# A Minibinder on the Helices of Aspartate Racemase

The starting design is a 91-residue minibinder that lays its β-sheet across a mostly helical surface of aspartate racemase from *Alkaliphilus serpentinus*. All structures and changes in binding described here come from computation, not measurement.

Target sequence: MCFNELKKEINIPILNIIDETIKKVGSNRKITIFATETTFNSGLYQEGLSNSDNQFIFKDSWQERINTIIQMIKETRELYEIGFYWDELIKDAIETDVVDIIIACTDLSVLKNNFSDKVNFIDSSQVLAESVEKEYLKY

Starting binder sequence: NDDDFEEIFVFLSPVPPEIEPRIMEEVGEFIREILEEDDENSTAVRLFRIGGLRIIVVLIRRGGRVVAVVFLNDDDDDDPTIAVVIIRRRQ

The predicted pose of the binder on its target:
């Protein structure tokens, strides 16, 4: 390990995970978001997406199911068991004709996203990591 | 060629010093696994449980460079602390 790396000289600008994620969404898209209830209720994704003629679709029952999935991850449930409930949620979203699913919770990022041939996934954790990788190249 | 790598660690937020070595060990092993794969352009996500924290690592490989972004979650919080690990080939 290089000794100079221990000095923690940070030159990478602060990246906004929400702004970076919203940049990945086009215009005129049917979109939903799977996130913590706190993130969903903040309205920040919904506000950011409104500027591009996007249609936001979300069923009231989905948040309770998302909250349960997050809790199962926190409780160290088997990922294949959680995956069943995750798959059912994704299928229900596809039935509303959404074309983009934003995943905006780092715990949810560990789940396998089936049905990528039917819907596009935009995962905020992966988007942030890609943005960090791009910003690092500038230095 | 594994002998041509150097490790560069960049932290965006403080990481507790008592768990930092375990994080680096787990991230290092994850990186070695990814580098054994044929695809030089990939993204992978893995969960580790270290010291009562849920540690989620997003690893991006671009040719000879690997970037790992580490999210440190506790049981009560969905606002994680973020650390960055950068590995690249020696020139």
């Amino acid at each position: 390990m290089c000794f100079n790396e221990l000095k923690k000289e940070i030159n990478i600008p602060i990246l906004n995970i929400i702004d970076e994620t919203i940049k990945k969404v086009g215009s005129n898209r049917k979109i939903t978001i799977f996130a913590t209830e706190t993130t969903f209720n903040s309205g920040l994704y919904q506000e950011g997406l409104s500027n591009s003629d996007n249609q936001f679709i979300f069923k009231d029952s989905w948040q309770e199911r998302i909250n349960t999935i997050i809790q199962m991850i926190k409780e160290t449930r088997e990922l294949y068991e959680i995956g069943f409930y995750w798959d059912e949620l994704i299928k229900d979203a596809i039935e509303t004709d959404v074309v983009d699913i934003i995943i905006a919770c780092t715990d949810l990022s560990v789940l396998k996203n089936n049905f990528s041939d039917k819907v596009n996934f935009i995962d905020s954790s992966q988007v942030l990591a890609e943005s960090v990788e791009k910003e690092y190249l500038k230095y | 060629n594994d002998d041509d790598f150097e490790e560069i660690f960049v932290f965006l937020s403080p990481v507790p010093p008592e768990i930092e070595p375990r994080i680096m060990e787990e991230v290092g092993e994850f990186i070695r696994e990814i580098l054994e794969e044929d695809d030089e352009n990939s993204t992978a996500v893995r969960l580790f449980r270290i010291g009562g924290l849920r540690i989620i690592v997003v690893l991006i490989r671009r040719g000879g460079r690997v970037v790992a972004v580490v999210f440190l979650n506790d049981d009560d919080d969905d606002d994680p602390t973020i650390a960055v690990v950068i590995i690249r080939r020696r020139q």

The binder's Val58, Ile60, Val67, Val69, Phe71, Val84 and Ile86 cover the target helix running from Ser125 to Leu137. Beside them, binder Val45, Leu47 and Ile56 meet a patch around target Thr106 and Val110. Polar contacts border this surface, including salt bridges from binder Arg54 to target Asp107 and from binder Arg65 to target Glu133.

Each design adds mutations to the parent sequence, meaning the best binder so far.

## Strand 3 and the helix beneath it

The first design changes Val58 to Arg and Ile60 to Leu. Predicted affinity rises. Where valine simply rests against target Ser125, Gln126 and Ala129, arginine hydrogen-bonds to the first two and reaches target Asp123 for a salt bridge. Leucine keeps isoleucine's contacts with target Ala129 and Glu130 and extends to Glu133, which also gains a salt bridge from binder Arg62. Either mutation could supply the benefit, and both enter the parent sequence.

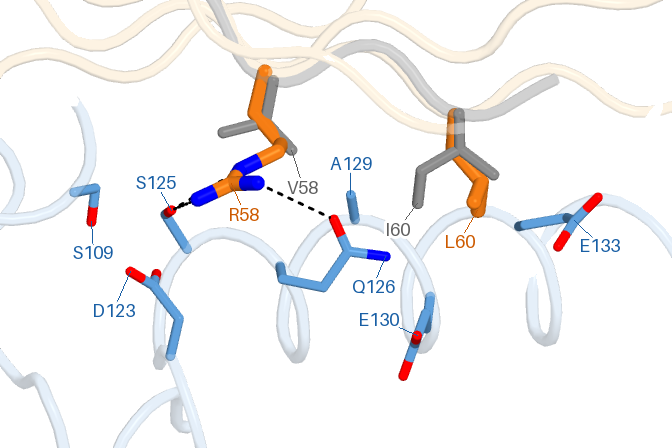
Val58 to Arg and Ile60 to Leu, with old side chains gray, new ones orange, and target residues, including Asp123, Gln126 and Ala129, blue. These views use one predicted model apiece and draw its polar contacts as dashes; the discussion ignores those that don't recur across predictions.

With Ile56 to Met and Arg58 to Asn, predicted affinity falls. Methionine still meets target Thr106 but loses isoleucine's contact with Val110. Asparagine keeps the hydrogen bond to target Ser125, while the bond to Gln126 and the salt bridge to Asp123 disappear. A poorer hydrophobic fit, a shorter polar reach or both may be responsible, and neither mutation is kept.

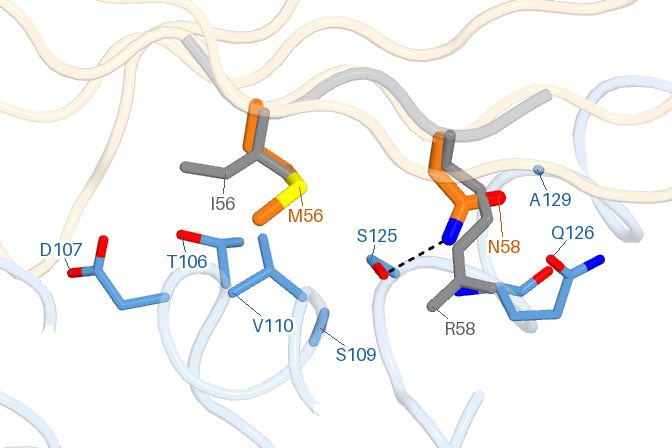
Ile56 to Met and Arg58 to Asn beside target Thr106, Val110, Ser125 and Gln126.

## Strand 1 and the margins of the interface

Changing Glu7 to Ser and Phe9 to Leu leaves predicted affinity about the same. Neither original residue has a steady partner, and the replacements only graze the target near Leu6 and Lys8. This part of strand 1 seems peripheral, and the parent sequence stands.

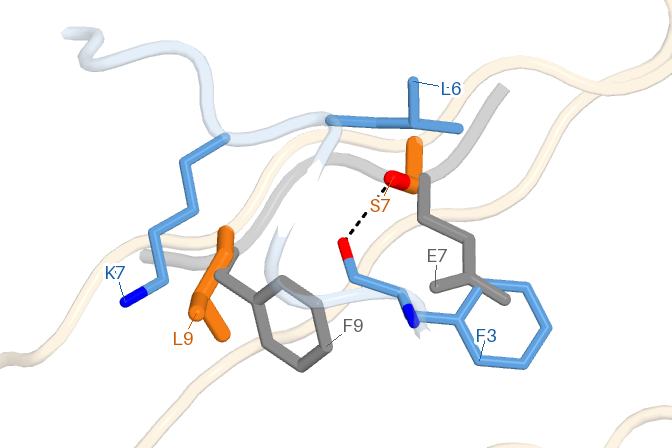
Glu7 to Ser and Phe9 to Leu near target Phe3, Leu6 and Lys7.

The next design pairs Glu7 to Ile with Ile86 to Val, and predicted affinity holds level. Binder position 7 still finds no lasting contact. On strand 5, valine meets target Tyr136 as isoleucine does, suggesting that a smaller hydrophobic side chain suffices. Neither mutation is carried forward.

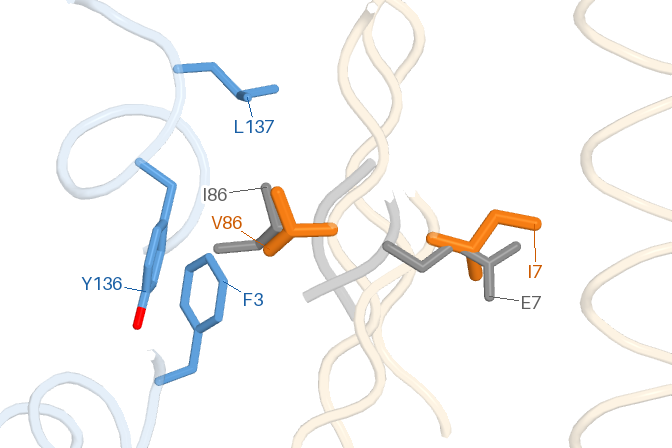
Glu7 to Ile and Ile86 to Val with target Phe3, Tyr136 and Leu137.

Mutating Phe9 to Trp raises predicted affinity. Neither ring touches the target steadily, so direct contact does not explain the gain. Elsewhere, binder Arg58 settles against target Ser125 and binder Val69 takes over from Ile82 against target Leu128, while binder Met24 leaves target Phe3. The larger ring may act indirectly on how the sheet sits. Trp9 joins the parent sequence.

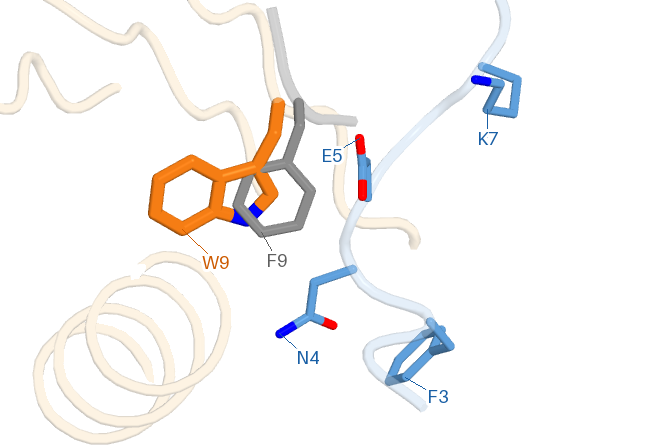
Phe9 to Trp near target Phe3, Asn4, Glu5 and Lys7.

When Asp75 to Asn is combined with Pro80 to Glu, predicted affinity rises. Binder loop residue 75 only brushes target Lys74 in either form, and residue 80, on strand 5, has no steady partner before or after. The binder shifts, however: its Thr43 hydrogen-bonds to target Gln126, its Phe71 reaches target Ile17, and its Asp79 bonds to the backbone of target Thr106. Binder Arg65 lets go of target Glu133 and Tyr136. Replacing a rigid proline or moving a negative charge might allow this reseating, but the two cannot be separated. Both mutations are kept.

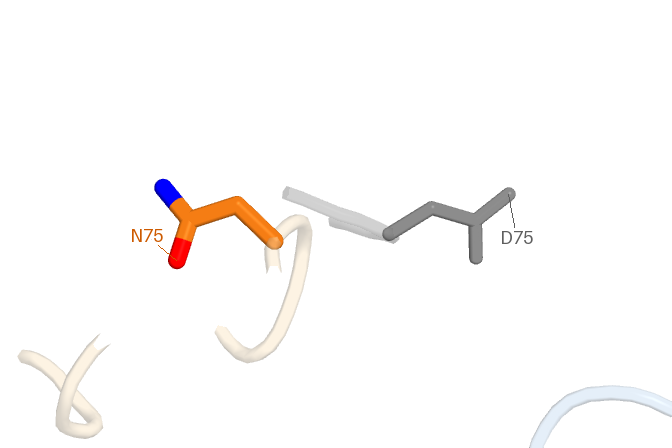
Asp75 to Asn, with no target residue near enough to be drawn.

## Around target Ala129, Glu133 and Tyr136

A design carrying Leu60 to Lys and Gln91 to Phe shows a steep fall in predicted affinity. Leucine lies against target Ala129, Glu130 and Glu133, whereas lysine merely skims Gln126 and Glu133. The new contacts of binder Thr43 and Phe71 also go. Binder position 91 is unengaged either way, making position 60 the likelier cause. Nearby glutamates might seem to invite a positive charge, but their methylene groups and the alanine's methyl probably form a nonpolar seat. The pair is dropped.

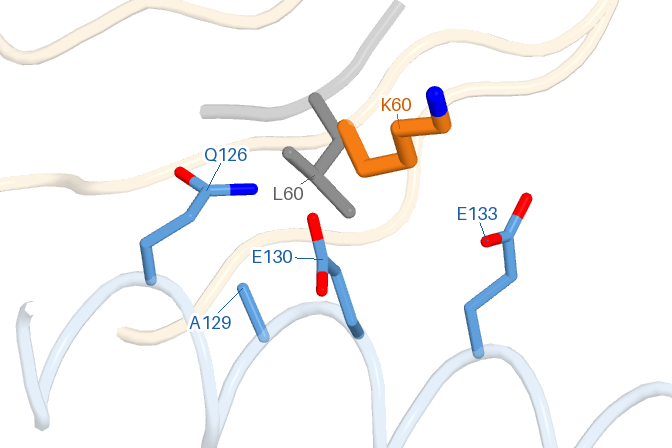
Leu60 to Lys beside target Gln126, Ala129, Glu130 and Glu133.

Glu6 to Arg with Arg88 to Phe makes little difference to predicted affinity. Binder position 6 has no stable contact in either form, and phenylalanine gives up arginine's hydrogen bond and packing with target Tyr136. As the binder moves, its Ile8 picks up that tyrosine and its Arg49 bonds to the backbone of target Ile73, while its Asp78 and Asp79 lose hydrogen bonds. Gains and losses may cancel, and the parent sequence is retained.

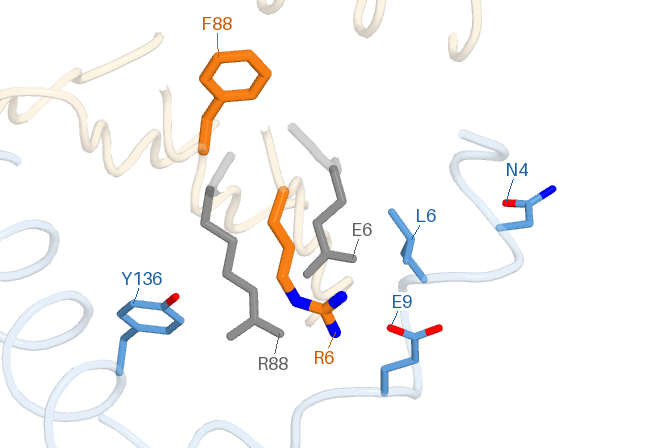
Glu6 to Arg and Arg88 to Phe with target Asn4, Leu6, Glu9 and Tyr136.

Next come Leu60 to Asn and Asp78 to Leu. Predicted affinity falls sharply. Asparagine trades leucine's packing for hydrogen bonds to target Gln126 and Glu133, and binder Thr43 loses its hold on that glutamine. Leucine at binder position 78 cannot keep aspartate's hydrogen bond to target Thr39. Polar groups must shed water to pair up, so the new bonds are plausibly poor compensation for lost nonpolar contact. Both mutations are discarded.

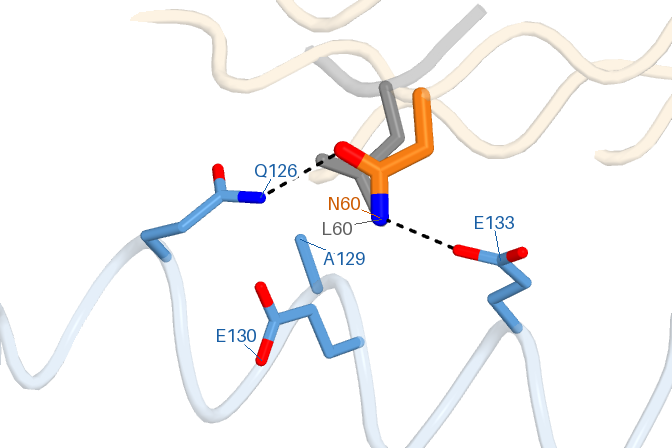
Leu60 to Asn facing target Gln126, Ala129, Glu130 and Glu133.

## Across the face of the sheet

On its own, Ile8 to Leu lowers predicted affinity. Isoleucine makes no steady contact, and leucine only glances off target Ile10. The binder shifts, losing the bond from its Asp78 to target Thr39 but gaining polar contacts through its Arg49 and Arg65. These exchanges do not clearly explain the fall, though isoleucine's stronger preference for β-strands may matter. The parent sequence keeps Ile8.

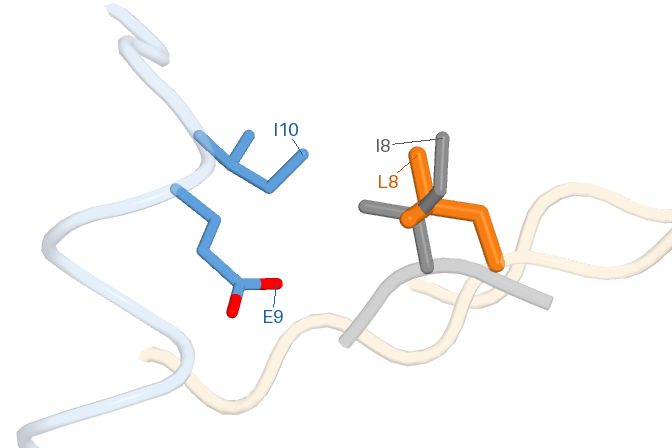
Ile8 to Leu near target Glu9 and Ile10.

After Arg62 to Met and Thr81 to Asp, predicted affinity is essentially unchanged. Methionine stays against target Glu133 without arginine's salt bridge, and aspartate loses threonine's faint contact with target Leu128. The salt bridge appears dispensable, although a shift that adds contacts with target Phe3 and Ile12 could mask its loss. Neither mutation is adopted.

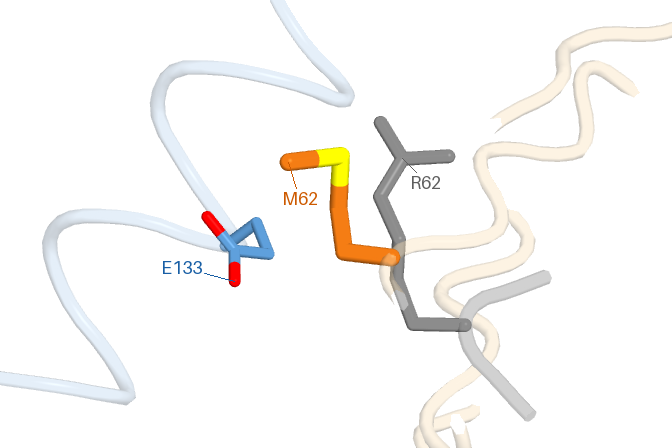
Arg62 to Met beside target Glu133.

Another design introduces Val69 to Leu and Arg88 to Ser, with no appreciable change in predicted affinity. Leucine adds target Val132 to valine's contacts with Leu128 and Ala129, while the short serine scarcely reaches target Tyr136. The binder also moves, drawing its Phe71 away from target Ile17. Extra packing may offset these losses, and the parent sequence stays as it is.

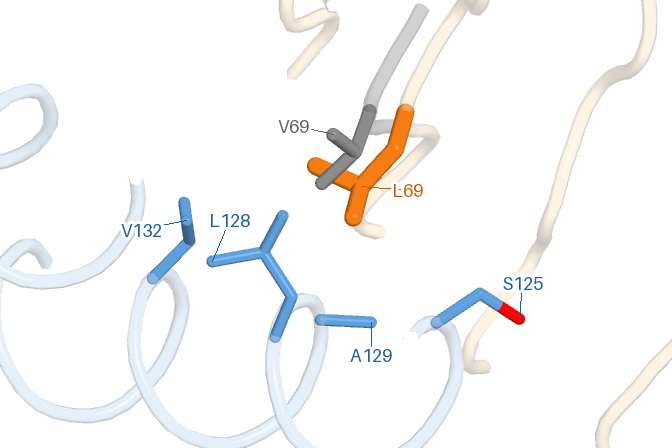
Val69 to Leu with target Ser125, Leu128, Ala129 and Val132.

With Val45 to Thr and Asp76 to Val, predicted affinity goes down. Binder Val45 touches target Ser109 and Val110, but threonine retains only Val110. In the binder loop, valine loses aspartate's fleeting contact with target Lys74. Placing a hydroxyl against a hydrophobic patch could be costly, as could removing a negative charge near lysine. Neither mutation is carried forward.

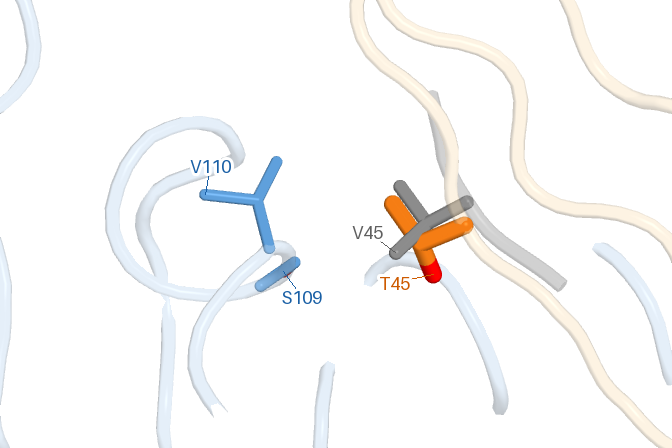
Val45 to Thr beside target Ser109 and Val110.

## Strands 3 and 5 along the target helix

Combining Leu60 to Phe with Arg88 to Lys brings a large fall in predicted affinity. Phenylalanine meets the same target residues as leucine, and lysine preserves the hydrogen bond to target Tyr136, though not the packing. However, binder Thr43 and Arg58 both lose hydrogen bonds to target Gln126, and binder Asp79 approaches the like-charged target Asp107. Since other designs tolerate harsher changes at binder position 88, the likelier explanation is that the bulky ring disturbs the surrounding fit. The parent sequence stands.

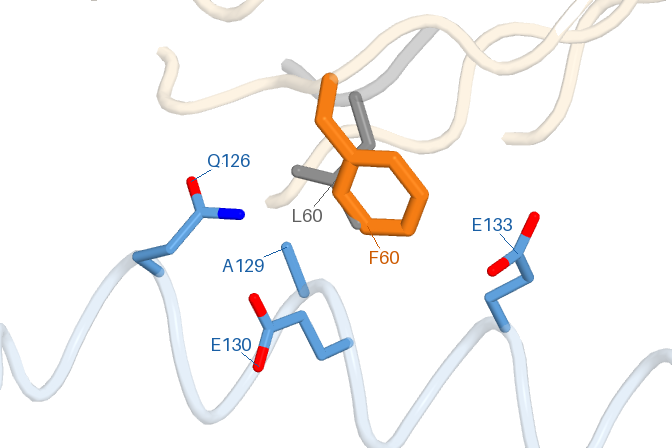
Leu60 to Phe with target Gln126, Ala129, Glu130 and Glu133.

For Arg58 to Gln together with Arg88 to Phe, predicted affinity stays about level. Glutamine loses the salt bridge to target Asp123, yet still lies against Ser125 and Gln126, hydrogen-bonding to the former and to the backbone of the latter. Phenylalanine again leaves target Tyr136, which binder Arg65 picks up as the binder shifts. This suggests that a long polar side chain can serve at binder position 58 without a charge. Neither mutation is kept.

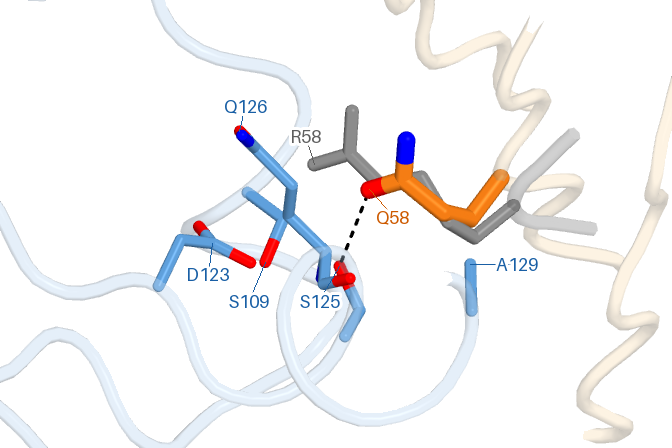
Arg58 to Gln near target Asp123, Ser125 and Gln126.

## The acidic loop and the strand that follows

The single mutation Asp78 to Gly has no clear effect on predicted affinity. The hydrogen bond to target Thr39 disappears and nothing replaces it, so it seems to contribute little. That also points to Leu60 to Asn as the main cause of the earlier fall, when it accompanies Asp78 to Leu. The parent sequence retains Asp78.

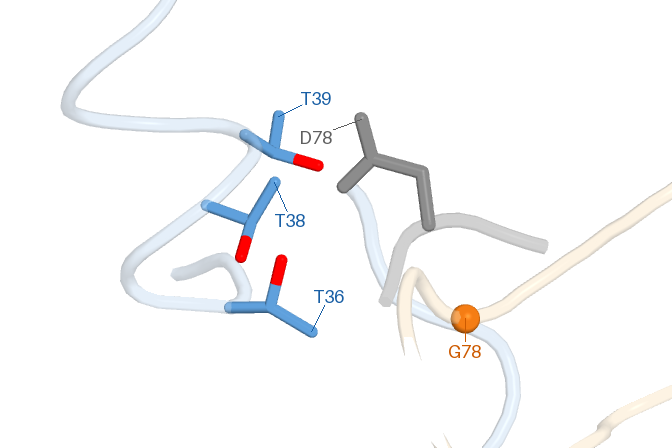
Asp78 to Gly near target Thr36, Thr38 and Thr39.

Changing Asn73 to Ala and Ile86 to Phe leaves predicted affinity much as it is. Asparagine hydrogen-bonds to target Lys74, Thr106 and Asp107, whereas alanine hardly reaches Asp107. Phenylalanine keeps isoleucine's contact with target Tyr136 and adds Val132. The effects may balance, or both may be small, and the pair is not adopted.

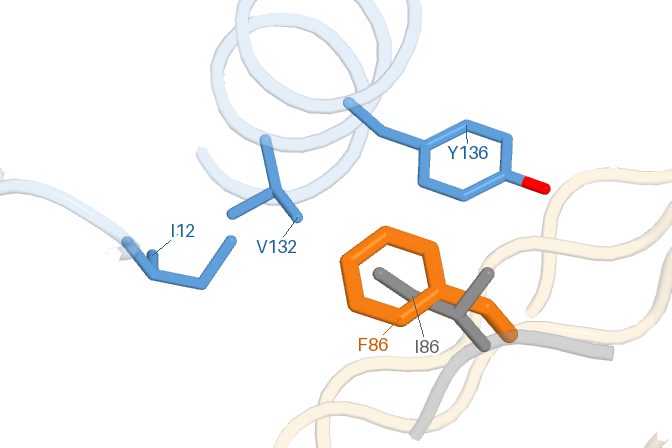
Ile86 to Phe with target Ile12, Val132 and Tyr136.

## The whole interface

The best design carries Phe9 to Trp, Val58 to Arg, Ile60 to Leu, Asp75 to Asn and Pro80 to Glu. Its predicted affinity is far above that of the starting design, and its interface is modelled with confidence.

Final binder sequence: NDDDFEEIWVFLSPVPPEIEPRIMEEVGEFIREILEEDDENSTAVRLFRIGGLRIIVRLLRRGGRVVAVVFLNDNDDDDETIAVVIIRRRQ

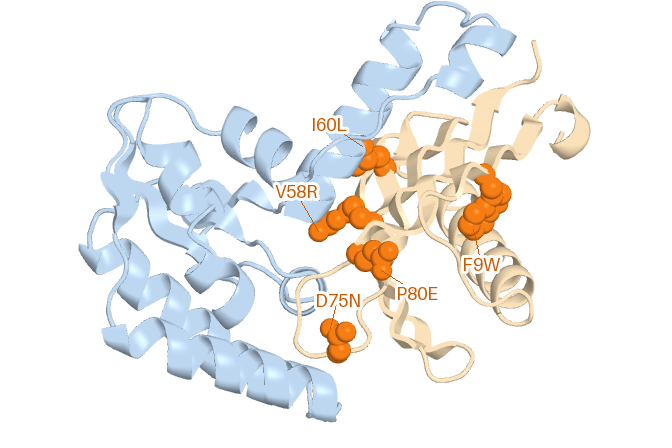
The final complex, with the target pale blue, the binder pale orange, and side chains that differ from the start as orange spheres.

The predictions favor a hydrophobic sheet face along the target helix from Ser125 to Tyr136, supplied by binder Leu60, Val67, Val69, Phe71, Val84 and Ile86. Binder position 60 appears the most demanding and suits a medium-sized aliphatic side chain. Charged, polar and aromatic replacements each accompany a large predicted loss, although none is tested alone. Binder position 58 suits a long polar residue, arginine or glutamine, that can hydrogen-bond to target Ser125 and Gln126.

Over the target's Thr106 to Val110 patch, the predictions favor keeping the binder's branched, nonpolar Val45 and Ile56. They also prefer binder Ile8, Trp9 and the pair Asn75 and Glu80, despite their lack of firm target contacts. Binder positions 62, 69, 78, 86 and 88 seem more forgiving. The main things to avoid are trading nonpolar packing over target Ala129 for charge or hydrogen bonds, and crowding that site with a ring.